# Side-chain replacements in a nanobody against an amidohydrolase family protein

The starting design was a 112-residue nanobody (VHH), modelled with its CDRs and part of its framework lying across a helix and neighbouring strand of the target. That target was an amidohydrolase family protein from Pseudomonadota, possibly just one domain of it.

Target sequence: GIRGIRFNLTRPGGAGAELIKPLAERVAGLGWHVQIHMTAEGILENLPKISGLPTDLVIDHMGRIPGDMGTAHAAYAAILGLIDAGNTWVKLSGVYHESTVGPPSYSDRAAVGAAFAQAAPERMLWGSDWPHPTASRGEVPMPDDAAMMDLFASWVPRQRDRKRILVDNPAALYGF

Starting nanobody: EVQLVESGGGLVQAGGSLRLSCVASGITIENHLMAWYRQPPGNERDWVATIFLIITAYADSVKGRFTVSRDNAKNTLYLQMNSLEPEDTATYYCWDYDGDIWGQGTLVTVSS

Predicted structure:
């Protein structure tokens, strides 16, 4: 069943961010979360609209922080602030978004993922950016293939943190 | 082709009521997040109301006066507007969030 509302708000000048708070208020009693896909600039512009939600908030693709800026980008600090407020989760996914280095390593974006995992492993989720219908419905992410798990392990070298990100965190967010 | 067509706008006295319709073709809107926006003369588009499944939400300026609803059999979104005020004067647009499709708009003019 449906467990949340996902907003894909990457269109330049697009409408929709103003819907986030009103809908979050309506679905909080259902235990639904809100999930957003925005650019890093979009997150900064819309920070008041996604702060203080009465639901959990899931940020897709590490906030699409550009790899060439990394943790120096203002959105990184802003997302950590949302995490500190206690309702925000970050999905370690979409490594190809805004990577200057590109394949096969995506090392610039991978460094952002590693930084998030080091800063707040208790608020990270692992997810692929593949077209998985169950992932789009907020269900527990399916394990990726061995290559994706090797990439994940390079971001999150401690097994305790990997278990937290793969098992404990989605159990806490999705209630299973 | 996918289209949203609004109708029901017009001139109405303050305190009056209107019902706007948005008929969708080329898509089925039953499970879509649908919204009404309005653009007052010379201003930006403002959000008015939203419906997703059975969940509805409203801008503060219209709460208690406007009601959004959907008839899935007719593939039609509605906006019932009661207790209209001159500040409600605007072109009203229907928006399908999922498809990022806008209607052409219908003009509502509320005279004092």
């Amino acid at each position: 069943g449906i467990r949340g509302i996902r907003f894909n708000l990457t269109r330049p000048g697009g409408a929709g961010a103003e819907l986030i708070k009103p809908l979050a208020e309506r679905v909080a009693g259902l235990g639904w979360h809100v999930q957003i896909h925005m650019t890093a600039e979009g997150i900064l512009e819309n920070l008041p609209k996604i702060s203080g939600l009465p639901t959990d908030l899931v940020i897709d693709h590490m906030g699409r922080i550009p790899g060439d800026m990394g943790t120096a980008h203002a959105a990184y600090a802003a997302i950590l602030g949302l995490i500190d407020a206690g309702n925000t989760w970050v999905k370690l996914s979409g490594v190809y978004h805004e990577s200057t280095v590109g394949p096969p390593s995506y090392s610039d974006r991978a460094a952002v993922g590693a930084a998030f995992a080091q800063a707040a492993p208790e608020r990270m989720l692992w997810g692929s950016d593949w077209p998985h219908p169950t992932a789009s419905r907020g269900e527990v992410p399916m394990p990726d293939d061995a290559a994706m798990m090797d990439l994940f392990a390079s971001w999150v070298p401690r097994q305790r943190d990997r278990k937290r990100i793969l098992v404990d965190n989605p159990a806490a967010l999705y209630g299973f | 082709e996918v289209q949203l067509v609004e109708s029901g706008g017009g001139l109405v006295q303050a305190g009056g009521s209107l019902r706007l319709s948005c008929v969708a073709s080329g898509i089925t809107i039953e499970n879509h997040l649908m919204a009404w926006y309005r653009q007052p003369p010379g201003n930006e588009r403002d959000w008015v109301a939203t419906i997703f499944l059975i969940i509805t939400a409203y801008a503060d300026s219209v709460k208690g006066r406007f009601t959004v609803s959907r008839d899935n059999a007719k593939n039609t979104l509605y906006l019932q507007m009661n207790s209209l005020e001159p500040e409600d004067t605007a072109t009203y647009y229907c928006w399908d969030y999922d498809g990022d499709i806008w209607g052409q708009g219908t003009l509502v003019t509320v005279s004092s």

Both the structures and the effects on binding came from computer modelling, not from measurement. Residues are numbered sequentially along each chain, without an antibody numbering scheme.

The nanobody's framework residues Tyr37 and Trp47 sat by the start of the target helix, around Glu18, while CDR2 ran along it toward Arg26 and Val27. CDR3 reached the target's strand at Phe7 and Asn8, and the loop beyond. Each candidate was compared with the parent sequence, meaning the best design up to that point.

## CDR1 and CDR3 beside the helix and loop

Leu33Phe versus the parent sequence, in predicted binding: a large advantage to the parent. The binder's Leu33, in CDR1, had rested against Leu23 of the target helix, and with phenylalanine there the model could not place the nanobody reliably. Both side chains are hydrophobic, so the likely problem was shape, with a broad, rigid ring in a space that had accommodated leucine.

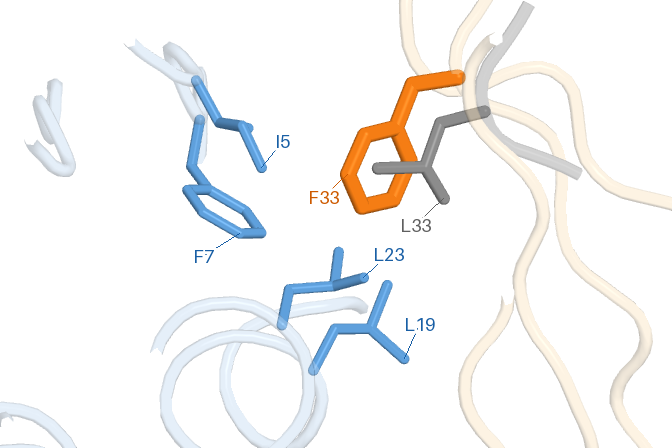
Leu33Phe near target Ile5, Phe7, Leu19 and Leu23, with the old side chain in gray, the new one in orange and target residues in blue. Here and below, any dashes link polar atoms that lie close in one sampled model; the text goes by what most predictions agree on, which may be fewer bonds.

For Asp100Arg, predicted affinity fell far below the parent's. Asp100, in the binder's CDR3, had formed a salt bridge with Arg11 in a target loop, and the candidate had no dependable binding mode. The replacement both removed an attraction and put a bulky positive group near another positive charge. This candidate alone could not separate those effects.

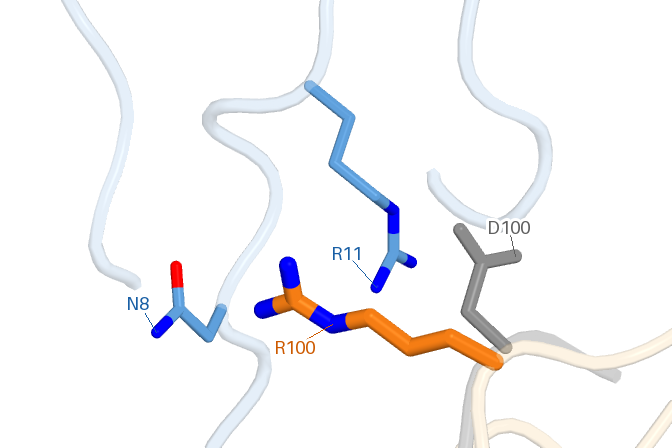
Asp100Arg laid onto the earlier design's pose, with target Asn8 and Arg11.

## CDR2 along the helix

With Ile55Glu, binding was expected to decrease sharply relative to the parent. The binder's Ile55 had lain against target Arg26 and Val27, but the glutamate version gave no trustworthy complex. A nearby arginine can make an acid look attractive, yet much of an arginine side chain is hydrocarbon. Isoleucine was probably using that nonpolar stem together with the valine, a patch where a carboxylate would be costly to bury.

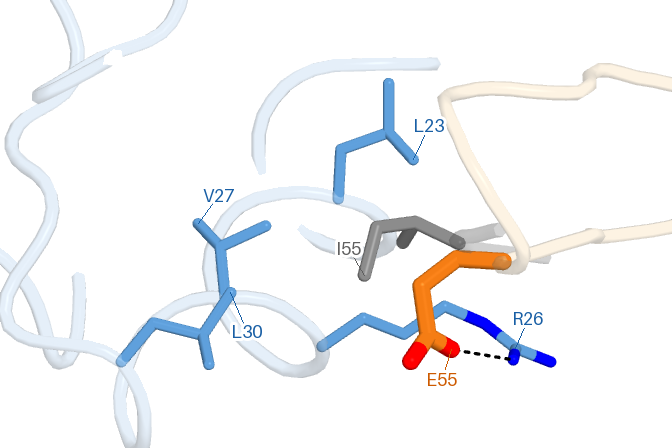
Ile55Glu with target Leu23, Arg26, Val27 and Leu30.

Ala57Gly was a probable impairment of binding, and a large one. The binder's Ala57 had touched Pro22 on the target helix, and without its methyl group the modelled placement became uncertain. Glycine removes that small hydrophobic contact and also loosens the backbone. Either could have mattered, particularly next to the binder's Thr56, whose backbone hydrogen-bonded to target Arg26.

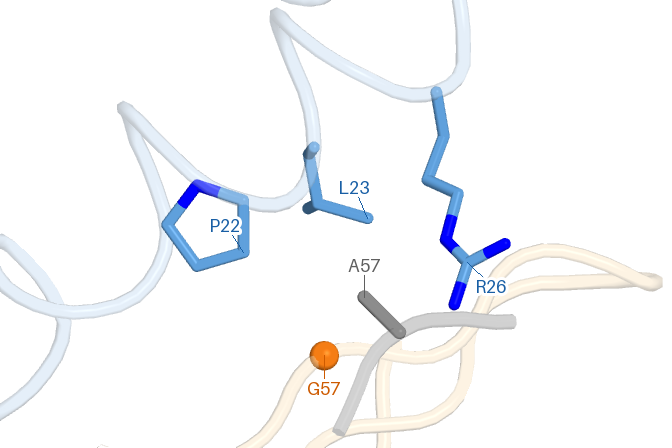
Ala57Gly with target Pro22, Leu23 and Arg26.

The candidate combining His32Asp, Ile54Phe and Ile55Val was estimated to have higher affinity than the parent, and it became the new parent sequence. Binder position 32, in CDR1, had no persistent contact before or after. In CDR2, Phe54 reached target Leu30 and Trp32, where Ile54 had made no lasting contact, and Val55 kept the contacts with Arg26 and Val27.

Elsewhere, the binder's Leu53 picked up target Ile2, while its Tyr37 and Trp102 lost touch with target Ala15. Broader hydrophobic coverage by CDR2 was a plausible explanation, but with the replacements made together, none could be credited individually.

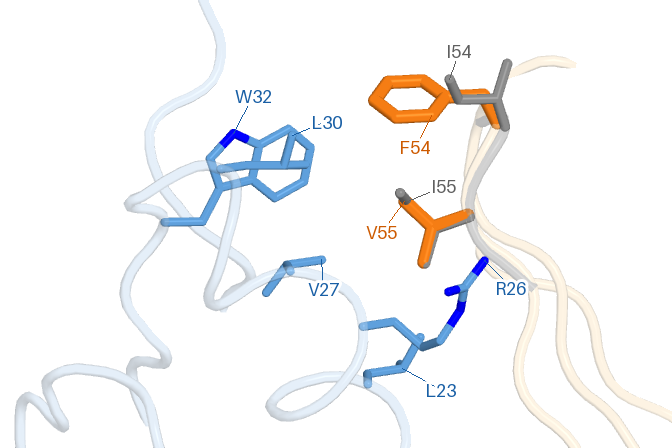
Ile54Phe and Ile55Val with target Leu23, Arg26, Val27, Leu30 and Trp32.

As a result of Thr50Val, predicted affinity was gained, and this replacement was carried forward too. Binder position 50 lay against Leu19 and Leu23 of the target helix both before and after. Valine has nearly the shape of threonine, with a methyl in place of the hydroxyl. The gain therefore probably came from presenting a fully nonpolar surface to the leucines, which offer a hydroxyl no side-chain partner.

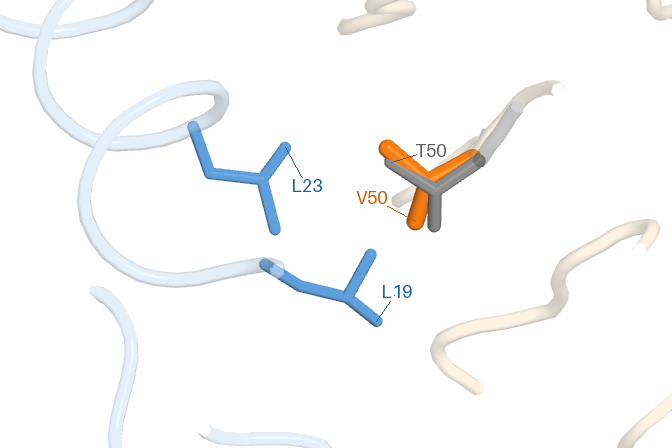
Thr50Val with target Leu19 and Leu23.

## CDR3 at the arginine loop

Asp100Asn against the parent sequence came out as a tie in predicted binding, so the parent stayed. The binder's Asn100 still touched target Arg11, but its neutral amide could not form a salt bridge. That suggested the bridge contributed little, and that the earlier arginine had suffered from its own charge or bulk.

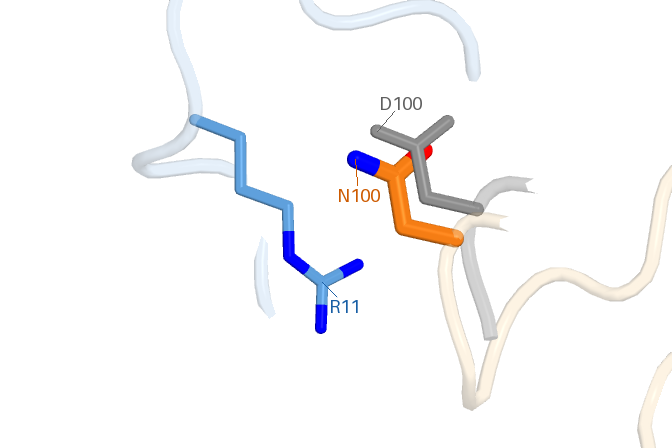
Asp100Asn with target Arg11.

Under Asp100Glu, the parent's affinity was predicted to be retained, and the replacement was not adopted. The longer acid on the binder still formed the salt bridge with target Arg11. Flexible side chains can often absorb an extra methylene, and here the added reach brought no evident benefit.

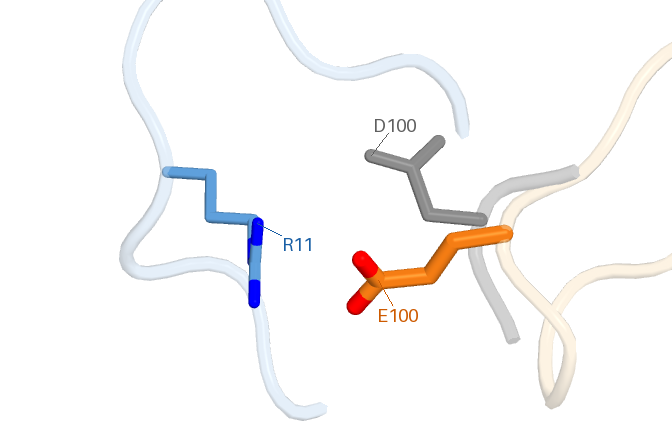
Asp100Glu with target Arg11.

## The hydrophobic face between helix and strand

Once Val50Thr, Phe52Ile and Val55Ile were made together, binding was expected to decrease, and the parent was kept. The binder's Phe52 had contacted target Ile5 and Trp32, whereas Ile52 only grazed Leu23. Thr50 still met Leu19 and Leu23, and Ile55 added Trp32 to its contacts with Arg26 and Val27. The binder's Leu33 also lost target Leu23, and its Phe54 lost Trp32.

Losing the ring at 52 may have loosened this whole patch. However, the candidate also undid the favorable valine at 50, so the decline could not be assigned to position 52 alone.

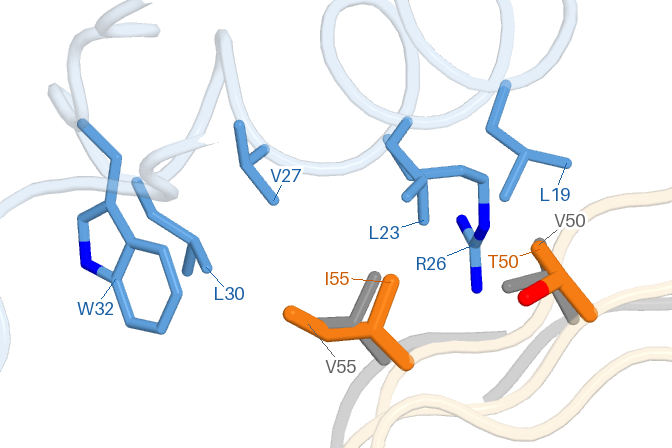
Val50Thr and Val55Ile with target Leu19, Leu23, Arg26, Val27, Leu30 and Trp32.

Leu33Met was probably a wash for binding, and leucine stayed. In this parent, the binder's Leu33 touched target Phe7 as well as Leu23, and methionine kept both contacts. Its flexible, unbranched chain could presumably adapt to the space in a way that phenylalanine, tried in the starting design, could not.

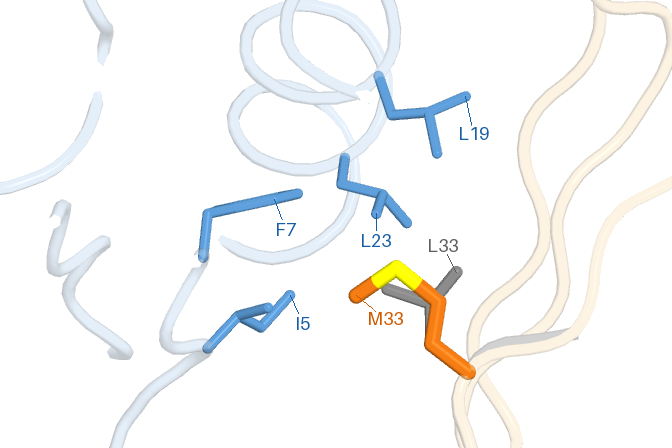
Leu33Met with target Ile5, Phe7, Leu19 and Leu23.

The Tyr97Trp candidate's affinity was estimated to be close to the parent's, and it was not carried forward. Tyr97, in the binder's CDR3, had lain against target Phe7 and Leu9 and hydrogen-bonded to the backbone of Asn8, while its own backbone bonded to Arg11. Tryptophan touched Phe7, Asn8, Leu9 and Gly16 but made neither hydrogen bond. The extra surface may have roughly offset the lost polar interactions.

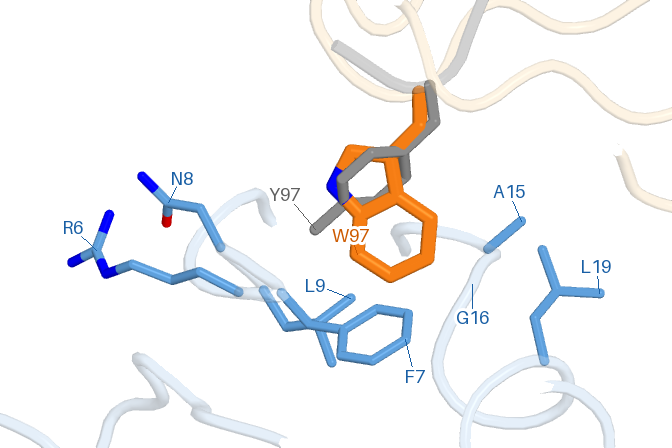
Tyr97Trp with target Arg6, Phe7, Asn8, Leu9, Ala15, Gly16 and Leu19.

With Phe52Asn, Phe54Tyr and Val55Phe combined, a great deal of predicted affinity was lost, so the parent stood. The binder's Phe52 had covered target Ile5 and Trp32, Phe54 had covered Leu30 and Trp32, and Val55 had met Arg26 and Val27. The model found no convincing arrangement for the candidate. Added polarity at 52 and 54 or crowding at 55 could each have disturbed this hydrophobic cluster, and their effects could not be separated.

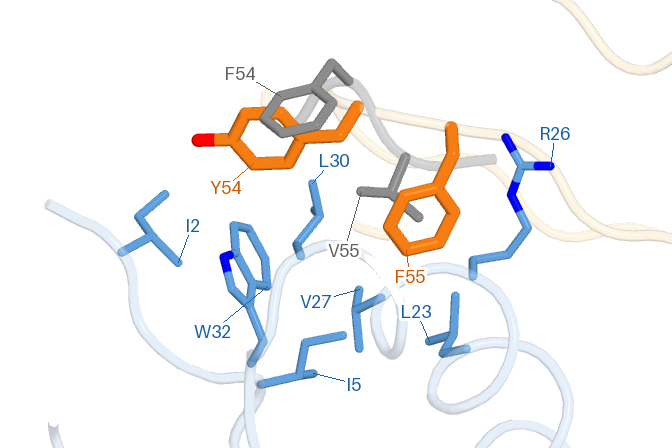
Phe54Tyr and Val55Phe with target Ile2, Ile5, Leu23, Arg26, Val27, Leu30 and Trp32.

## The strand edge and the rim of the interface

Tyr97His versus the parent sequence, in modelled binding: advantage to the candidate, which became the new parent. The binder's His97 lay against target Phe7 and Asn8 and preserved the hydrogen bond to the Asn8 backbone, though the Leu9 contact and the bond to Arg11 disappeared. The binder's Tyr37 also gained a hydrogen bond to the backbone of target Gly16.

A compact ring that could still satisfy the strand's backbone may have let the nanobody settle better. That would fit the larger tryptophan bringing no gain, although the contacts did not establish the cause.

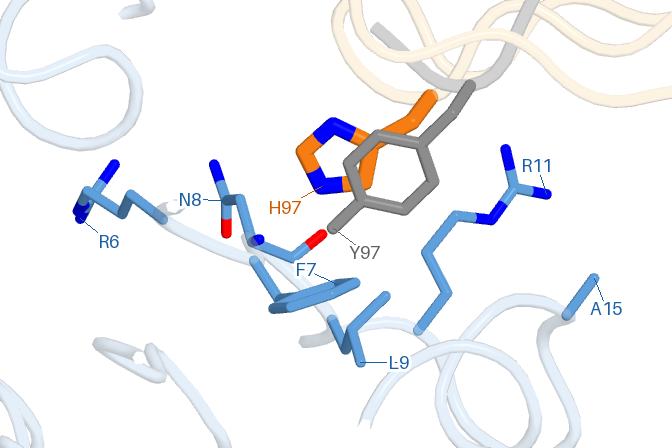
Tyr97His with target Arg6, Phe7, Asn8, Leu9, Arg11 and Ala15.

With Asp100Gly, predicted affinity held at the parent's level, and aspartate was kept. The binder's salt bridge with target Arg11 vanished, leaving only a glancing contact. Together with the asparagine and glutamate results, this suggested that the position needed neither a negative charge nor a side chain, even though it had not tolerated arginine.

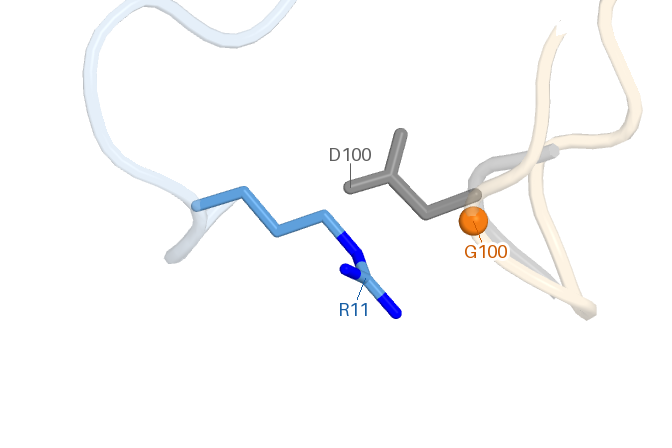
Asp100Gly with target Arg11.

Binding was expected to stay level with the parent after Phe54Ile, and the parent was retained. Back at isoleucine, this CDR2 position on the binder lost its contacts with target Leu30 and Trp32. Those contacts had looked like the obvious reason for the earlier gain from His32Asp, Ile54Phe and Ile55Val, yet they were dispensable in this background. The source of that gain remained unresolved.

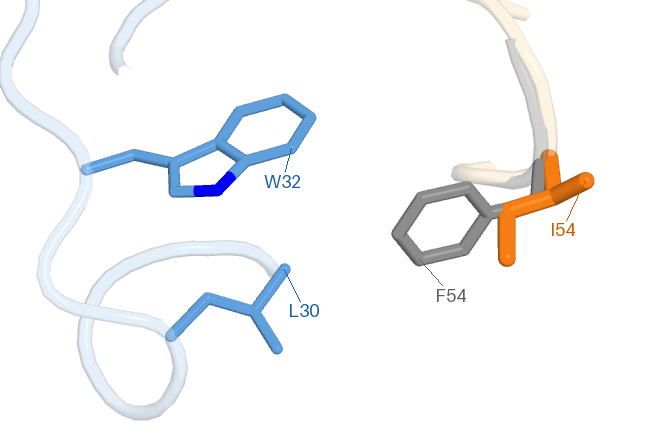
Phe54Ile with target Leu30 and Trp32.

## What the target wants from a binder

The best design overall carried His32Asp, Thr50Val, Ile54Phe, Ile55Val and Tyr97His. It was predicted to bind far better than the starting design, with a confidently modelled interface.

Final nanobody: EVQLVESGGGLVQAGGSLRLSCVASGITIENDLMAWYRQPPGNERDWVAVIFLFVTAYADSVKGRFTVSRDNAKNTLYLQMNSLEPEDTATYYCWDHDGDIWGQGTLVTVSS

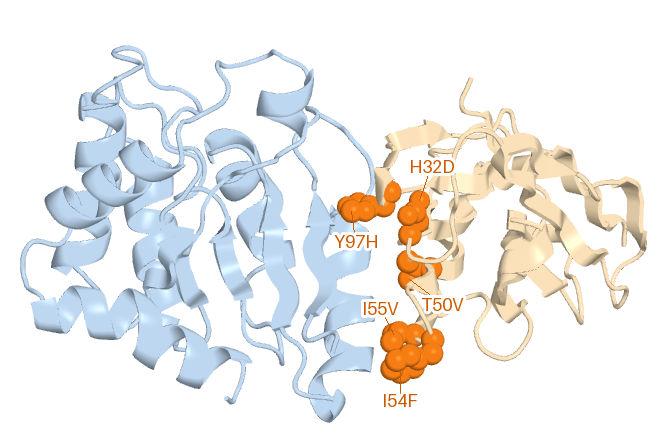
The whole final complex, with the target in pale blue, the binder in pale orange and the side chains that differ from the start as orange spheres.

The predictions favored closely fitted nonpolar side chains along the target helix. On the binder, that meant leucine or methionine at 33, valine over threonine at 50, alanine at 57, and a branched aliphatic residue at 55. Phenylalanine at 52, facing target Ile5 and Trp32, looked worth keeping, though it was never replaced alone. At the target's strand, they favored histidine at binder position 97, hydrogen-bonded to the Asn8 backbone.

The binder's Tyr37, Trp47, Thr56 and Trp95 also supported the modelled interface, but their side chains were never varied. Position 54 accepted phenylalanine or isoleucine, and position 100 accepted an acid, asparagine or glycine. The predictions argued most clearly against a bulky ring at 33, an acid at 55, glycine at 57, and arginine at 100 opposite the target's Arg11.